The target is the enamine deaminase RidA from the Bacteroidota/Chlorobiota group.

Target sequence: MRIIQTENMLAPNGHYSQCIEHNGILYLSGQLPIDPQTKTIPRTISEQTILVLKNIASILHEAGSDKNNVLQGRIYIPSIKLWDEVNTVYSKFFGTHQPVRCIIPTNELHYGALIEIEVTAILKP

Starting nanobody sequence: QLQLVESGGGLVQAGGSMRLSCAASRNTEAYEVGWHRQAPGKQRELVAKIDFHEGDYADSVKGRFTISRDNTKNTVYLQMNSLKVEDTAVYYCAAILFSARKLYWGQGTQVTVSS

Structure prediction before any mutation:
Amino acid sequence: MRIIQTENMLAPNGHYSQCIEHNGILYLSGQLPIDPQTKTIPRTISEQTILVLKNIASILHEAGSDKNNVLQGRIYIPSIKLWDEVNTVYSKFFGTHQPVRCIIPTNELHYGALIEIEVTAILKP
Amino acid sequence: QLQLVESGGGLVQAGGSMRLSCAASRNTEAYEVGWHRQAPGKQRELVAKIDFHEGDYADSVKGRFTISRDNTKNTVYLQMNSLKVEDTAVYYCAAILFSARKLYWGQGTQVTVSS
């Protein structure tokens, strides 16, 4: 088991790891739409989705992976009414790659965020 | 280390077109990739940039230049149409990892637009 913490991303603010690698599988913690530089959250659901996916892409890259090696995505949103706008961005991000996916309506997310995404991936061969 | 190599520059007449290529040593999907240019005696300026969502352009080139990415070739392109003499510059490819401030530059390619 290998604990991965990239210096480029926000340090975990709590009892969790950013990423754990085990047997070539990467387990990423849920990513919130927080800009790692400015520590701000964009206002719109589309901007938040873009930022969450950028944060995920950065962690995957530093861990030795990429978006084409994502196996599973779990998408947490406080209202299912947000899904269409999320999906527009999400599908463009993955392109022809289609990870298994679950969409989970929740109550409030931390910091008033409109989206959180958790992914599991594999290391690049 | 990410390595970037520009190509496609040269001499072109005003009103003409040219396509620049930036070949990356690895996949750039986790990077924002951009084109910058530096005319003689001027500071380097952003011309266009692209991430997974869409391209963004300097006002001076909107409608004339198009940035695009081919991930199968690890290459980013700048299509330059309706070229003007003021577009004469050394054009540099740059990449920045989305969350990291690590900036990578190519060596540059000269574009000269003659009247």

All structures and outcomes here are computed predictions, not measurements, and real binding may differ.

## Step 1: F52L/L97I/S99R

Q: Should we expect F52L/L97I/S99R to leave binding intact, or alter it?

A: Alter it, for the worse by prediction, so the starting design remains our baseline. There, binder F52 rests against the target's helical residues I50, L53, K54, V89 and F93, a largely hydrophobic patch. Binder L97 touches target H61, and S99 hydrogen-bonds to target Q37 and S58. The variant cannot be placed reliably, so losing the aromatic ring is only one possible cause.

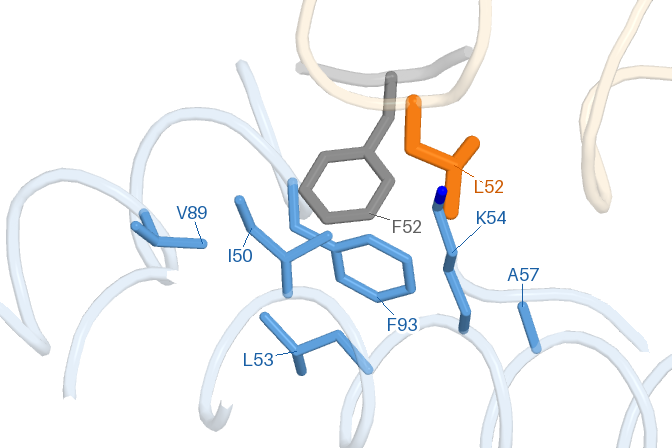
F52L overlaid on the baseline pose, with the old side chain gray, the new one orange, and target residues including I50, V89 and F93 blue. Only one of the repeated predictions is pictured each time, with dashes for its possible hydrogen bonds; the text follows the consensus of the predictions, so the two can differ.

## Step 2: D51S/S99T/A100V/R101F

Q: What happens to binding if we go with D51S/S99T/A100V/R101F?

A: It is predicted to weaken. Serine cannot keep the salt bridge from binder D51 to target K54. The other changes put branched or aromatic groups on CDR3 beside target N8, M9 and Q37. Either could matter, but no dependable pose emerges.

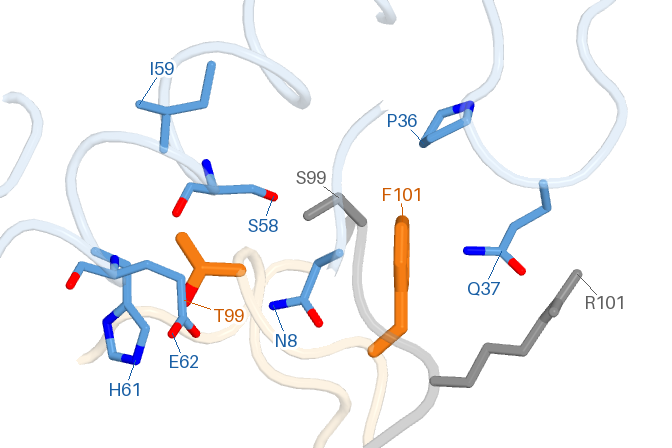
S99T and R101F superimposed on the baseline pose, near target N8, Q37 and S58.

## Step 3: D51S/F52W/H53I/E54D

Q: Does D51S/F52W/H53I/E54D make this a weaker binder?

A: Yes, weaker in the prediction. This rewrites the CDR2 stretch facing target I50, K54 and K92, again removing the charge at binder position 51. The variant's placement is uncertain, and we cannot single out one change.

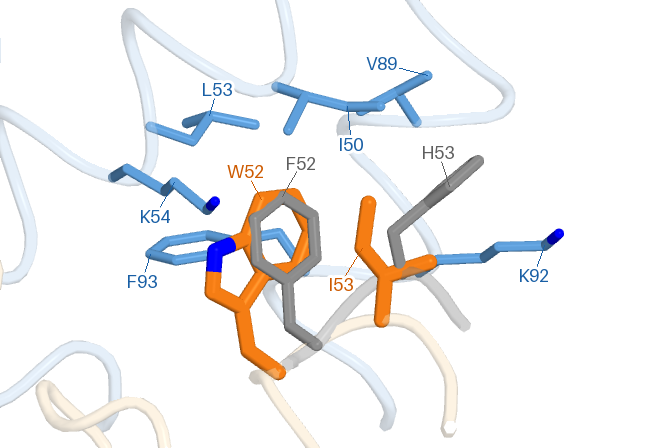
F52W and H53I beside target I50, K54, K92 and F93.

## Step 4: A30I/F52V/H53T

Q: Should binding come through A30I/F52V/H53T intact?

A: No, it is expected to suffer. Binder A30 lies against target A57 and H61, where isoleucine may be too bulky, while valine would cover less of the patch under binder F52. Both are inferences from the baseline, since the new contacts are unresolved.

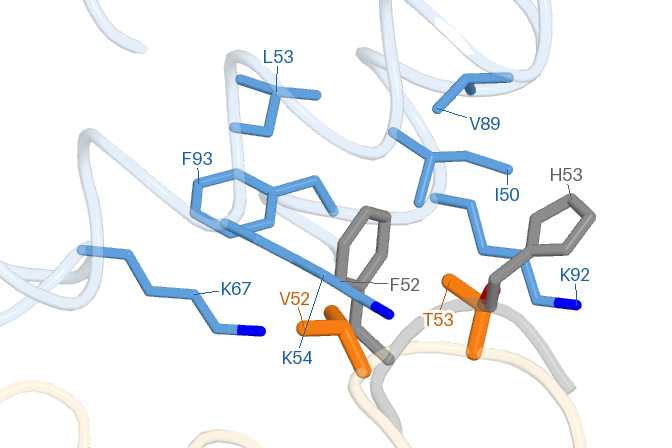
F52V and H53T laid onto the baseline pose, with target I50, V89, K92 and F93.

## Step 5: H53L/G55P/R101K

Q: What becomes of binding with H53L/G55P/R101K?

A: It is predicted to improve, and this becomes the baseline. Binder L53 still touches target I50, though the backbone hydrogen bond to K92 is gone, and K101 stays against target Q37. Binder L97 gains target S58, while a few contacts elsewhere lapse.

These contacts do not readily explain the gain. Binder position 55 has no lasting contact before or after; proline might stiffen CDR2 usefully, but its effect is not isolated.

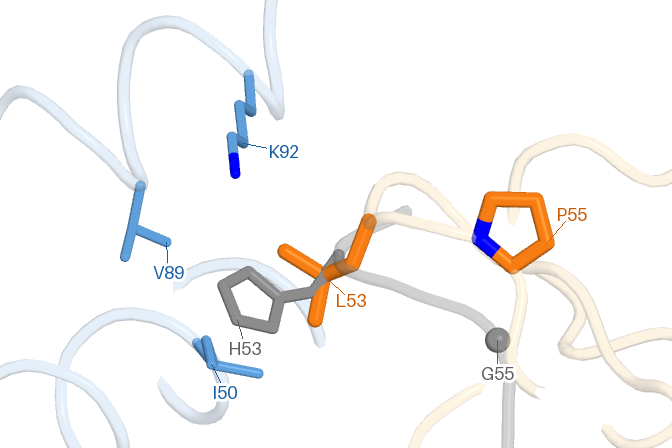
H53L and G55P with target I50, V89 and K92.

## Step 6: L53Q/F98Y/S99Q

Q: Does L53Q/F98Y/S99Q weaken the binder?

A: No, predicted binding is stronger, and all three changes carry forward. Binder Q53 keeps target I50, and Y98 keeps the packing on target K54 and A57 and the backbone hydrogen bond to S58. Binder Q99 retains serine's current partners, target P36, Q37 and N55, and adds packing against M9, K54 and N55. Its longer reach may help, although binder E29 also gains a hydrogen bond to target N68.

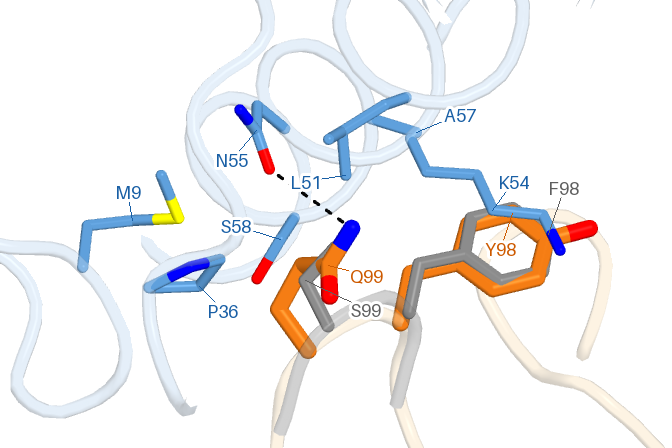
S99Q and F98Y among target M9, P36, K54, N55 and A57.

## Step 7: R26L/A30G/L97H

Q: Should we expect R26L/A30G/L97H to preserve binding, or shift it?

A: Shift it, much for the worse by prediction. All three binder positions lie by target H61: R26 grazes it, A30 also meets A57, and L97 also meets E62. Removing a methyl group and making leucine's position more polar may undo that packing, though no trustworthy pose shows it.

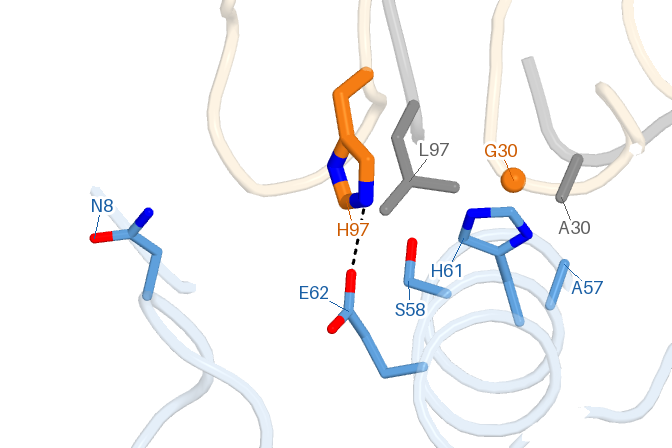
L97H and A30G near target A57, H61 and E62.

## Step 8: A30R/Y31G/F52Y/Y98R

Q: What happens if we choose A30R/Y31G/F52Y/Y98R?

A: Modelled binding gets far weaker, with no convincing placement. The binder gives up the Y31 ring on target H61 and the Y98 ring on target K54 and A57. It also puts a long charged chain where alanine fitted and brings a hydroxyl to the hydrophobic patch. Any of these could be costly.

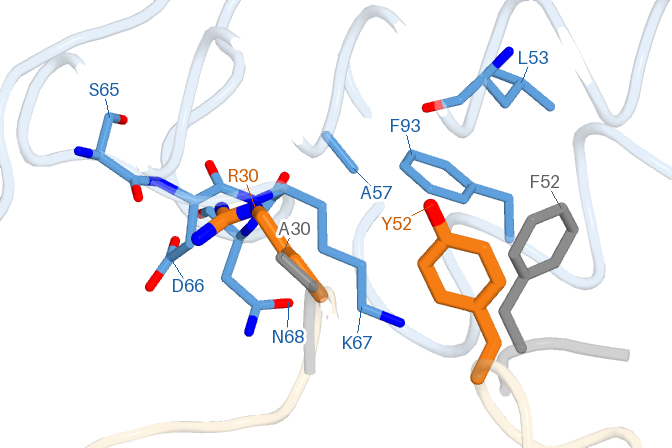
F52Y and A30R overlaid on the baseline pose, near target L53, A57, K67 and F93.

## Step 9: D51E/Q53N/A100D/K101L

Q: Is the binder weaker with D51E/Q53N/A100D/K101L?

A: Yes, it is predicted to be weaker, and it docks differently. Binder D51 pairs with target K54 in the baseline, whereas E51 sits by the like-charged target E47. Binder N53 and D100 make no consistent contact. L101 leaves target Q37 for I50, K54 and F93, suggesting that this patch can attract other hydrophobic side chains without improving the overall fit.

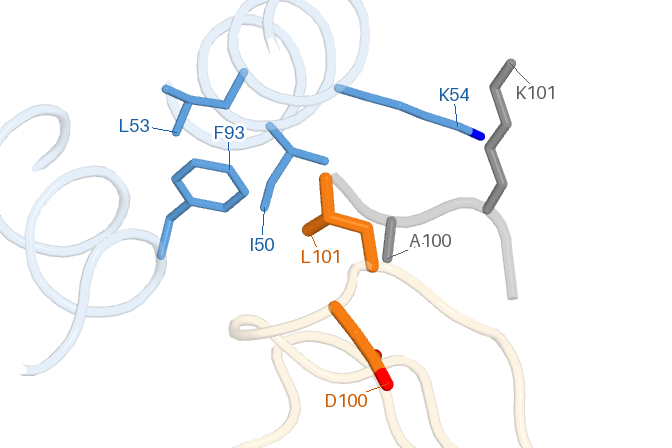
K101L and A100D with the old binder laid onto the new pose, showing target I50, K54 and F93.

## Step 10: E29W/Y98F/Q99S/K101S

Q: Will E29W/Y98F/Q99S/K101S leave binding as it is, or move it?

A: Move it, for the better by prediction, giving a new baseline. Binder E29 sat near the like-charged target D66. W29 removes that repulsion, spreads over target A57, L60, H61, D66, K67 and F93, and hydrogen-bonds to H61, while binder Y31 loses its own bond there.

F98 and S101 keep their predecessors' contacts, and S99 sheds glutamine's extra packing but retains the hydrogen bonds. Tryptophan is thus the likeliest contributor, though it is never tested alone.

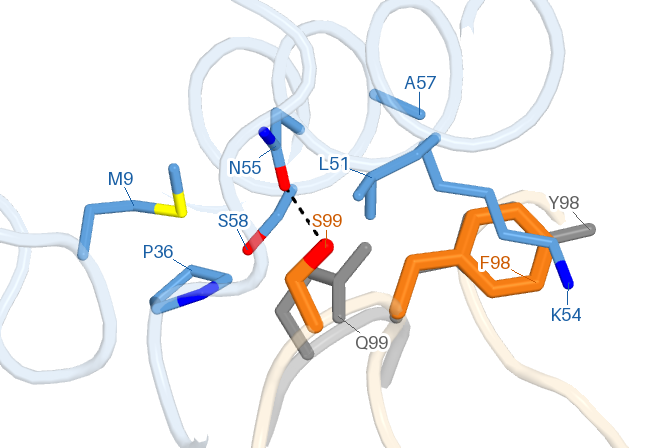
Q99S and Y98F among target M9, P36, K54, N55 and S58.

## Step 11: N27T/Y31E/L97I/S99D

Q: How does binding respond to N27T/Y31E/L97I/S99D?

A: It is expected to fall sharply. Binder Y31 and L97 both lean on target H61, with L97 also reaching S58 and E62. Trading a ring for an acid and reshaping leucine may spoil that fit, and D99 brings charge to a site of neutral hydrogen bonding. The modelled complex is too uncertain to confirm this.

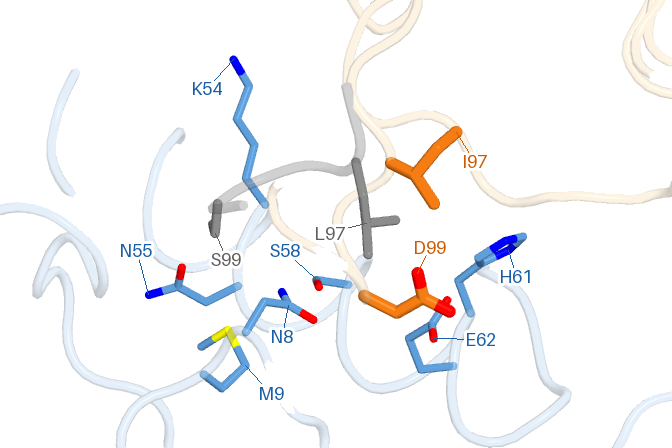
S99D and L97I superimposed on the baseline pose, with target N55, S58, H61 and E62.

## Step 12: E54W/L97S/S99Y/A100L

Q: Does E54W/L97S/S99Y/A100L make for a weaker binder?

A: Yes, far weaker as computed, and in another orientation. The salt bridge from binder E54 to target K92 disappears, as does L97's packing. W54 now lies on target A57 and S58, while Y99 and L100 move over to target I50. The added hydrophobic bulk finds partners, but apparently does not repay what is lost.

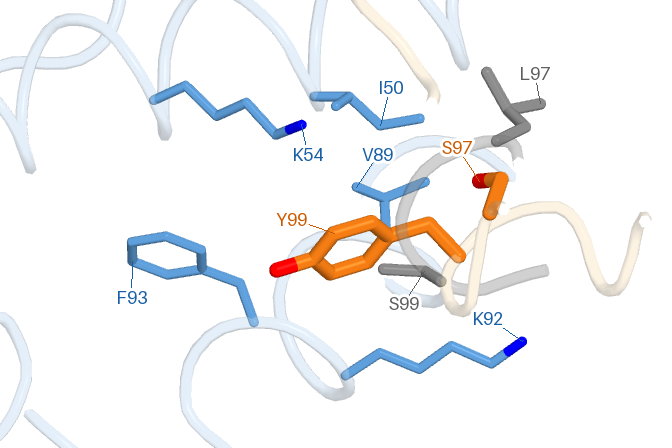
S99Y and L97S with the old binder laid onto the new pose, showing target I50, K92 and F93.

## Step 13: R26Y/Y31H/A100L/S101Q

Q: Should we expect binding to hold steady under R26Y/Y31H/A100L/S101Q?

A: No, the prediction is much worse. In this baseline, binder R26 hydrogen-bonds to target H61 and forms a salt bridge with E62, which tyrosine cannot replace. Leucine might also crowd target N8. Without a reliable pose, the cause stays open.

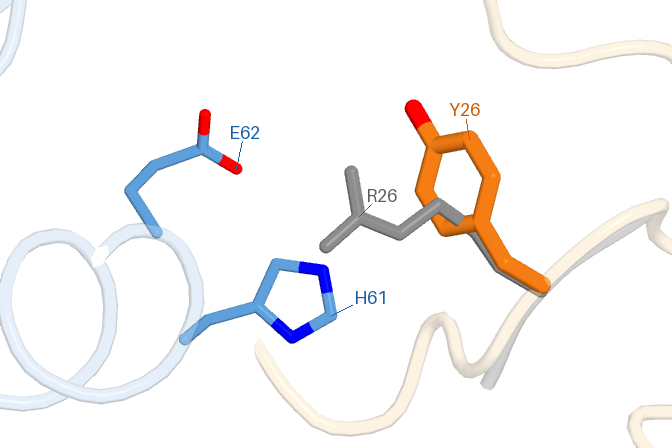
R26Y overlaid on the baseline pose beside target H61 and E62.

## Step 14: E54N/S99R/S101Y

Q: What happens to binding with E54N/S99R/S101Y?

A: It is predicted to weaken greatly. Asparagine removes the charge that pairs with target K92, and two small serines by target Q37 become large residues. Lost attraction and crowding are both plausible, but the variant settles into no clear position.

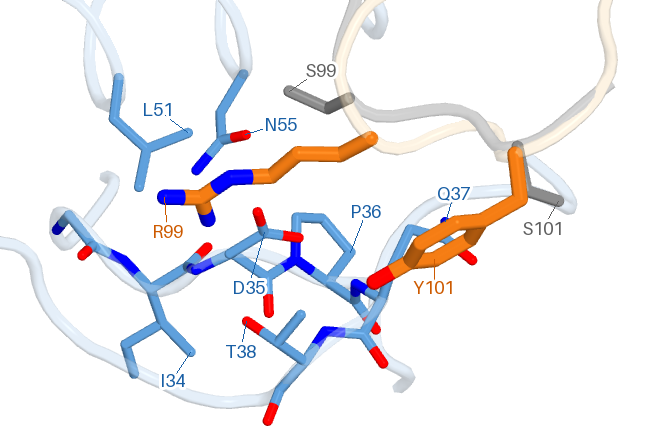
S99R and S101Y laid onto the baseline pose, near target D35, P36, Q37 and N55.

## Step 15: W29D/S99G/A100G/S101K

Q: Does W29D/S99G/A100G/S101K loosen the binder's hold?

A: Yes, by a large predicted margin. Binder D29 only brushes target K67, giving up tryptophan's broad packing. G99 loses the hydrogen bond to target N55, and K101 leaves target Q37. New hydrogen bonds, including one from the G100 backbone to target Q37, do not appear to compensate.

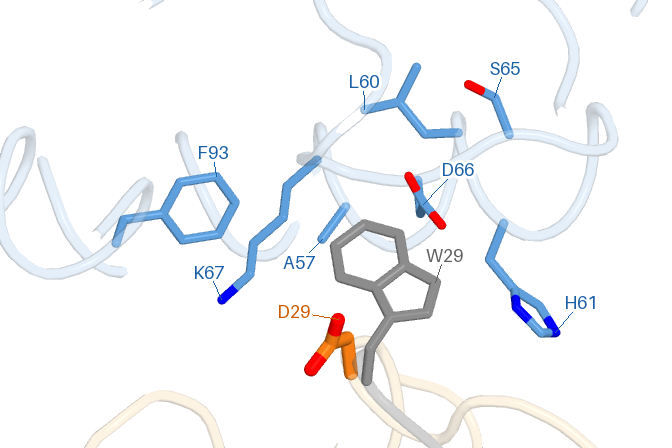
W29D with target A57, L60, H61, D66 and K67.

## Step 16: W29D/Q53L/S99G

Q: Should W29D/Q53L/S99G leave binding intact, or alter it?

A: Alter it, and the computed result is far worse. This time binder D29 forms a salt bridge with target K67, yet that seems a poor exchange for the ring. G99 again only skims the target, L53 shifts from target I50 to K92, and binder E54 loses its salt bridge there.

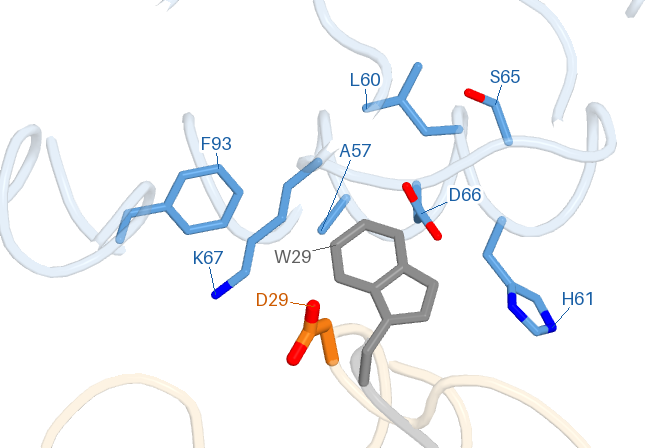
W29D beside target H61, D66, K67 and F93.

## Step 17: L97S/A100N/S101Y

Q: Where does L97S/A100N/S101Y leave binding?

A: Much weaker, by prediction. Binder N100 still touches target N8, and Y101 even adds a hydrogen bond to target D35. But S97 loses leucine's packing on target S58, H61 and E62, and neighbouring F98 loses its backbone bond to S58. This suggests that leucine helps seat CDR3 against the helix.

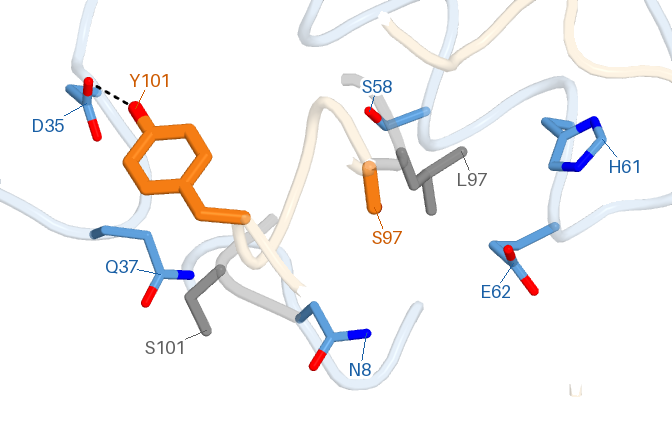
S101Y and L97S with target D35, Q37, S58, H61 and E62.

## Step 18: W29D/F52W/S99G

Q: Does W29D/F52W/S99G make this a weaker binder?

A: Yes, modelled binding is weaker, and the baseline stands. Binder D29 touches only target K67, and G99 loses serine's hydrogen bonds. W52, however, keeps phenylalanine's partners and adds target L53. The drop is milder than in steps 15 and 16, so the larger ring may offset some of the loss, though the accompanying changes differ too.

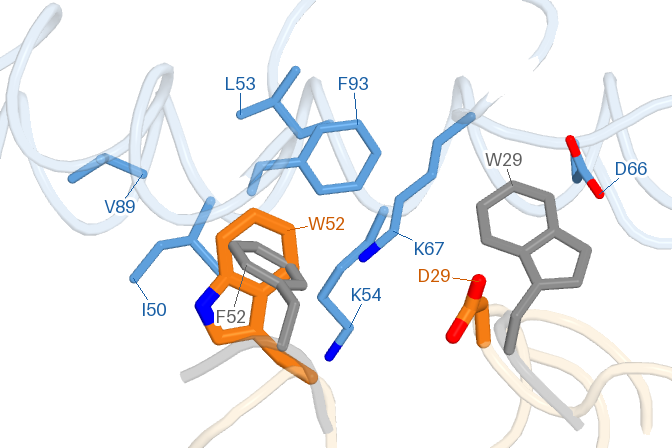
F52W and W29D among target I50, L53, K67, V89 and F93.

## The resulting design and what the target wants

The best design is that of step 10, predicted to bind far better than the start. It differs from the start by E29W/H53Q/G55P/R101S.

Final sequence: QLQLVESGGGLVQAGGSMRLSCAASRNTWAYEVGWHRQAPGKQRELVAKIDFQEPDYADSVKGRFTISRDNTKNTVYLQMNSLKVEDTAVYYCAAILFSASKLYWGQGTQVTVSS

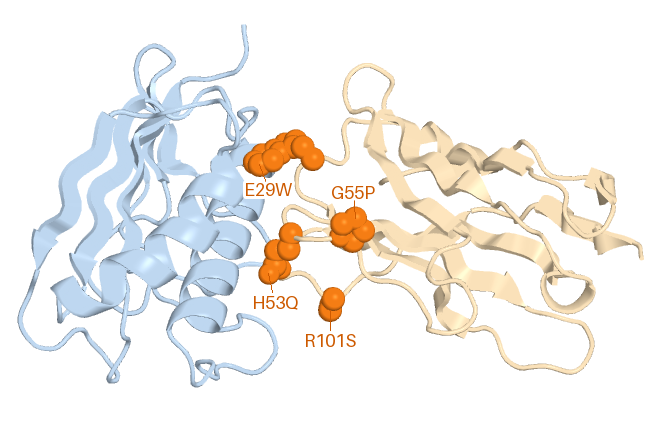
The whole final complex, with the target pale blue, the binder pale orange, and side chains that differ from the start as orange spheres.

The predictions favor aromatic and hydrophobic cover along the target's helices. Binder W29 spans target A57, L60 and H61, F52 sits on target I50, V89 and F93, and L97 lies across target S58, H61 and E62. A ring at binder position 98, phenylalanine or tyrosine, meets target K54 and A57, while a small A30 and an aromatic Y31 complete the packing around target H61.

Around this core they favor matched charges: binder R26 with target E62, binder D51 with target K54, and binder E54 with target K92. Binder position 99 suits a neutral hydrogen-bonding side chain, serine or glutamine, facing target N55. Positions 53 and 101 appear more permissive, and P55 is present in every improved design without a demonstrated role.

The predictions disfavor variants with an acid at binder position 29, a smaller aliphatic residue at 52, a replacement for L97, or glycine, a charge or a ring at 99. Because every change comes with others, these are patterns across variants, and the clearest is that an extra hydrogen bond or salt bridge does not appear to make up for lost broad packing.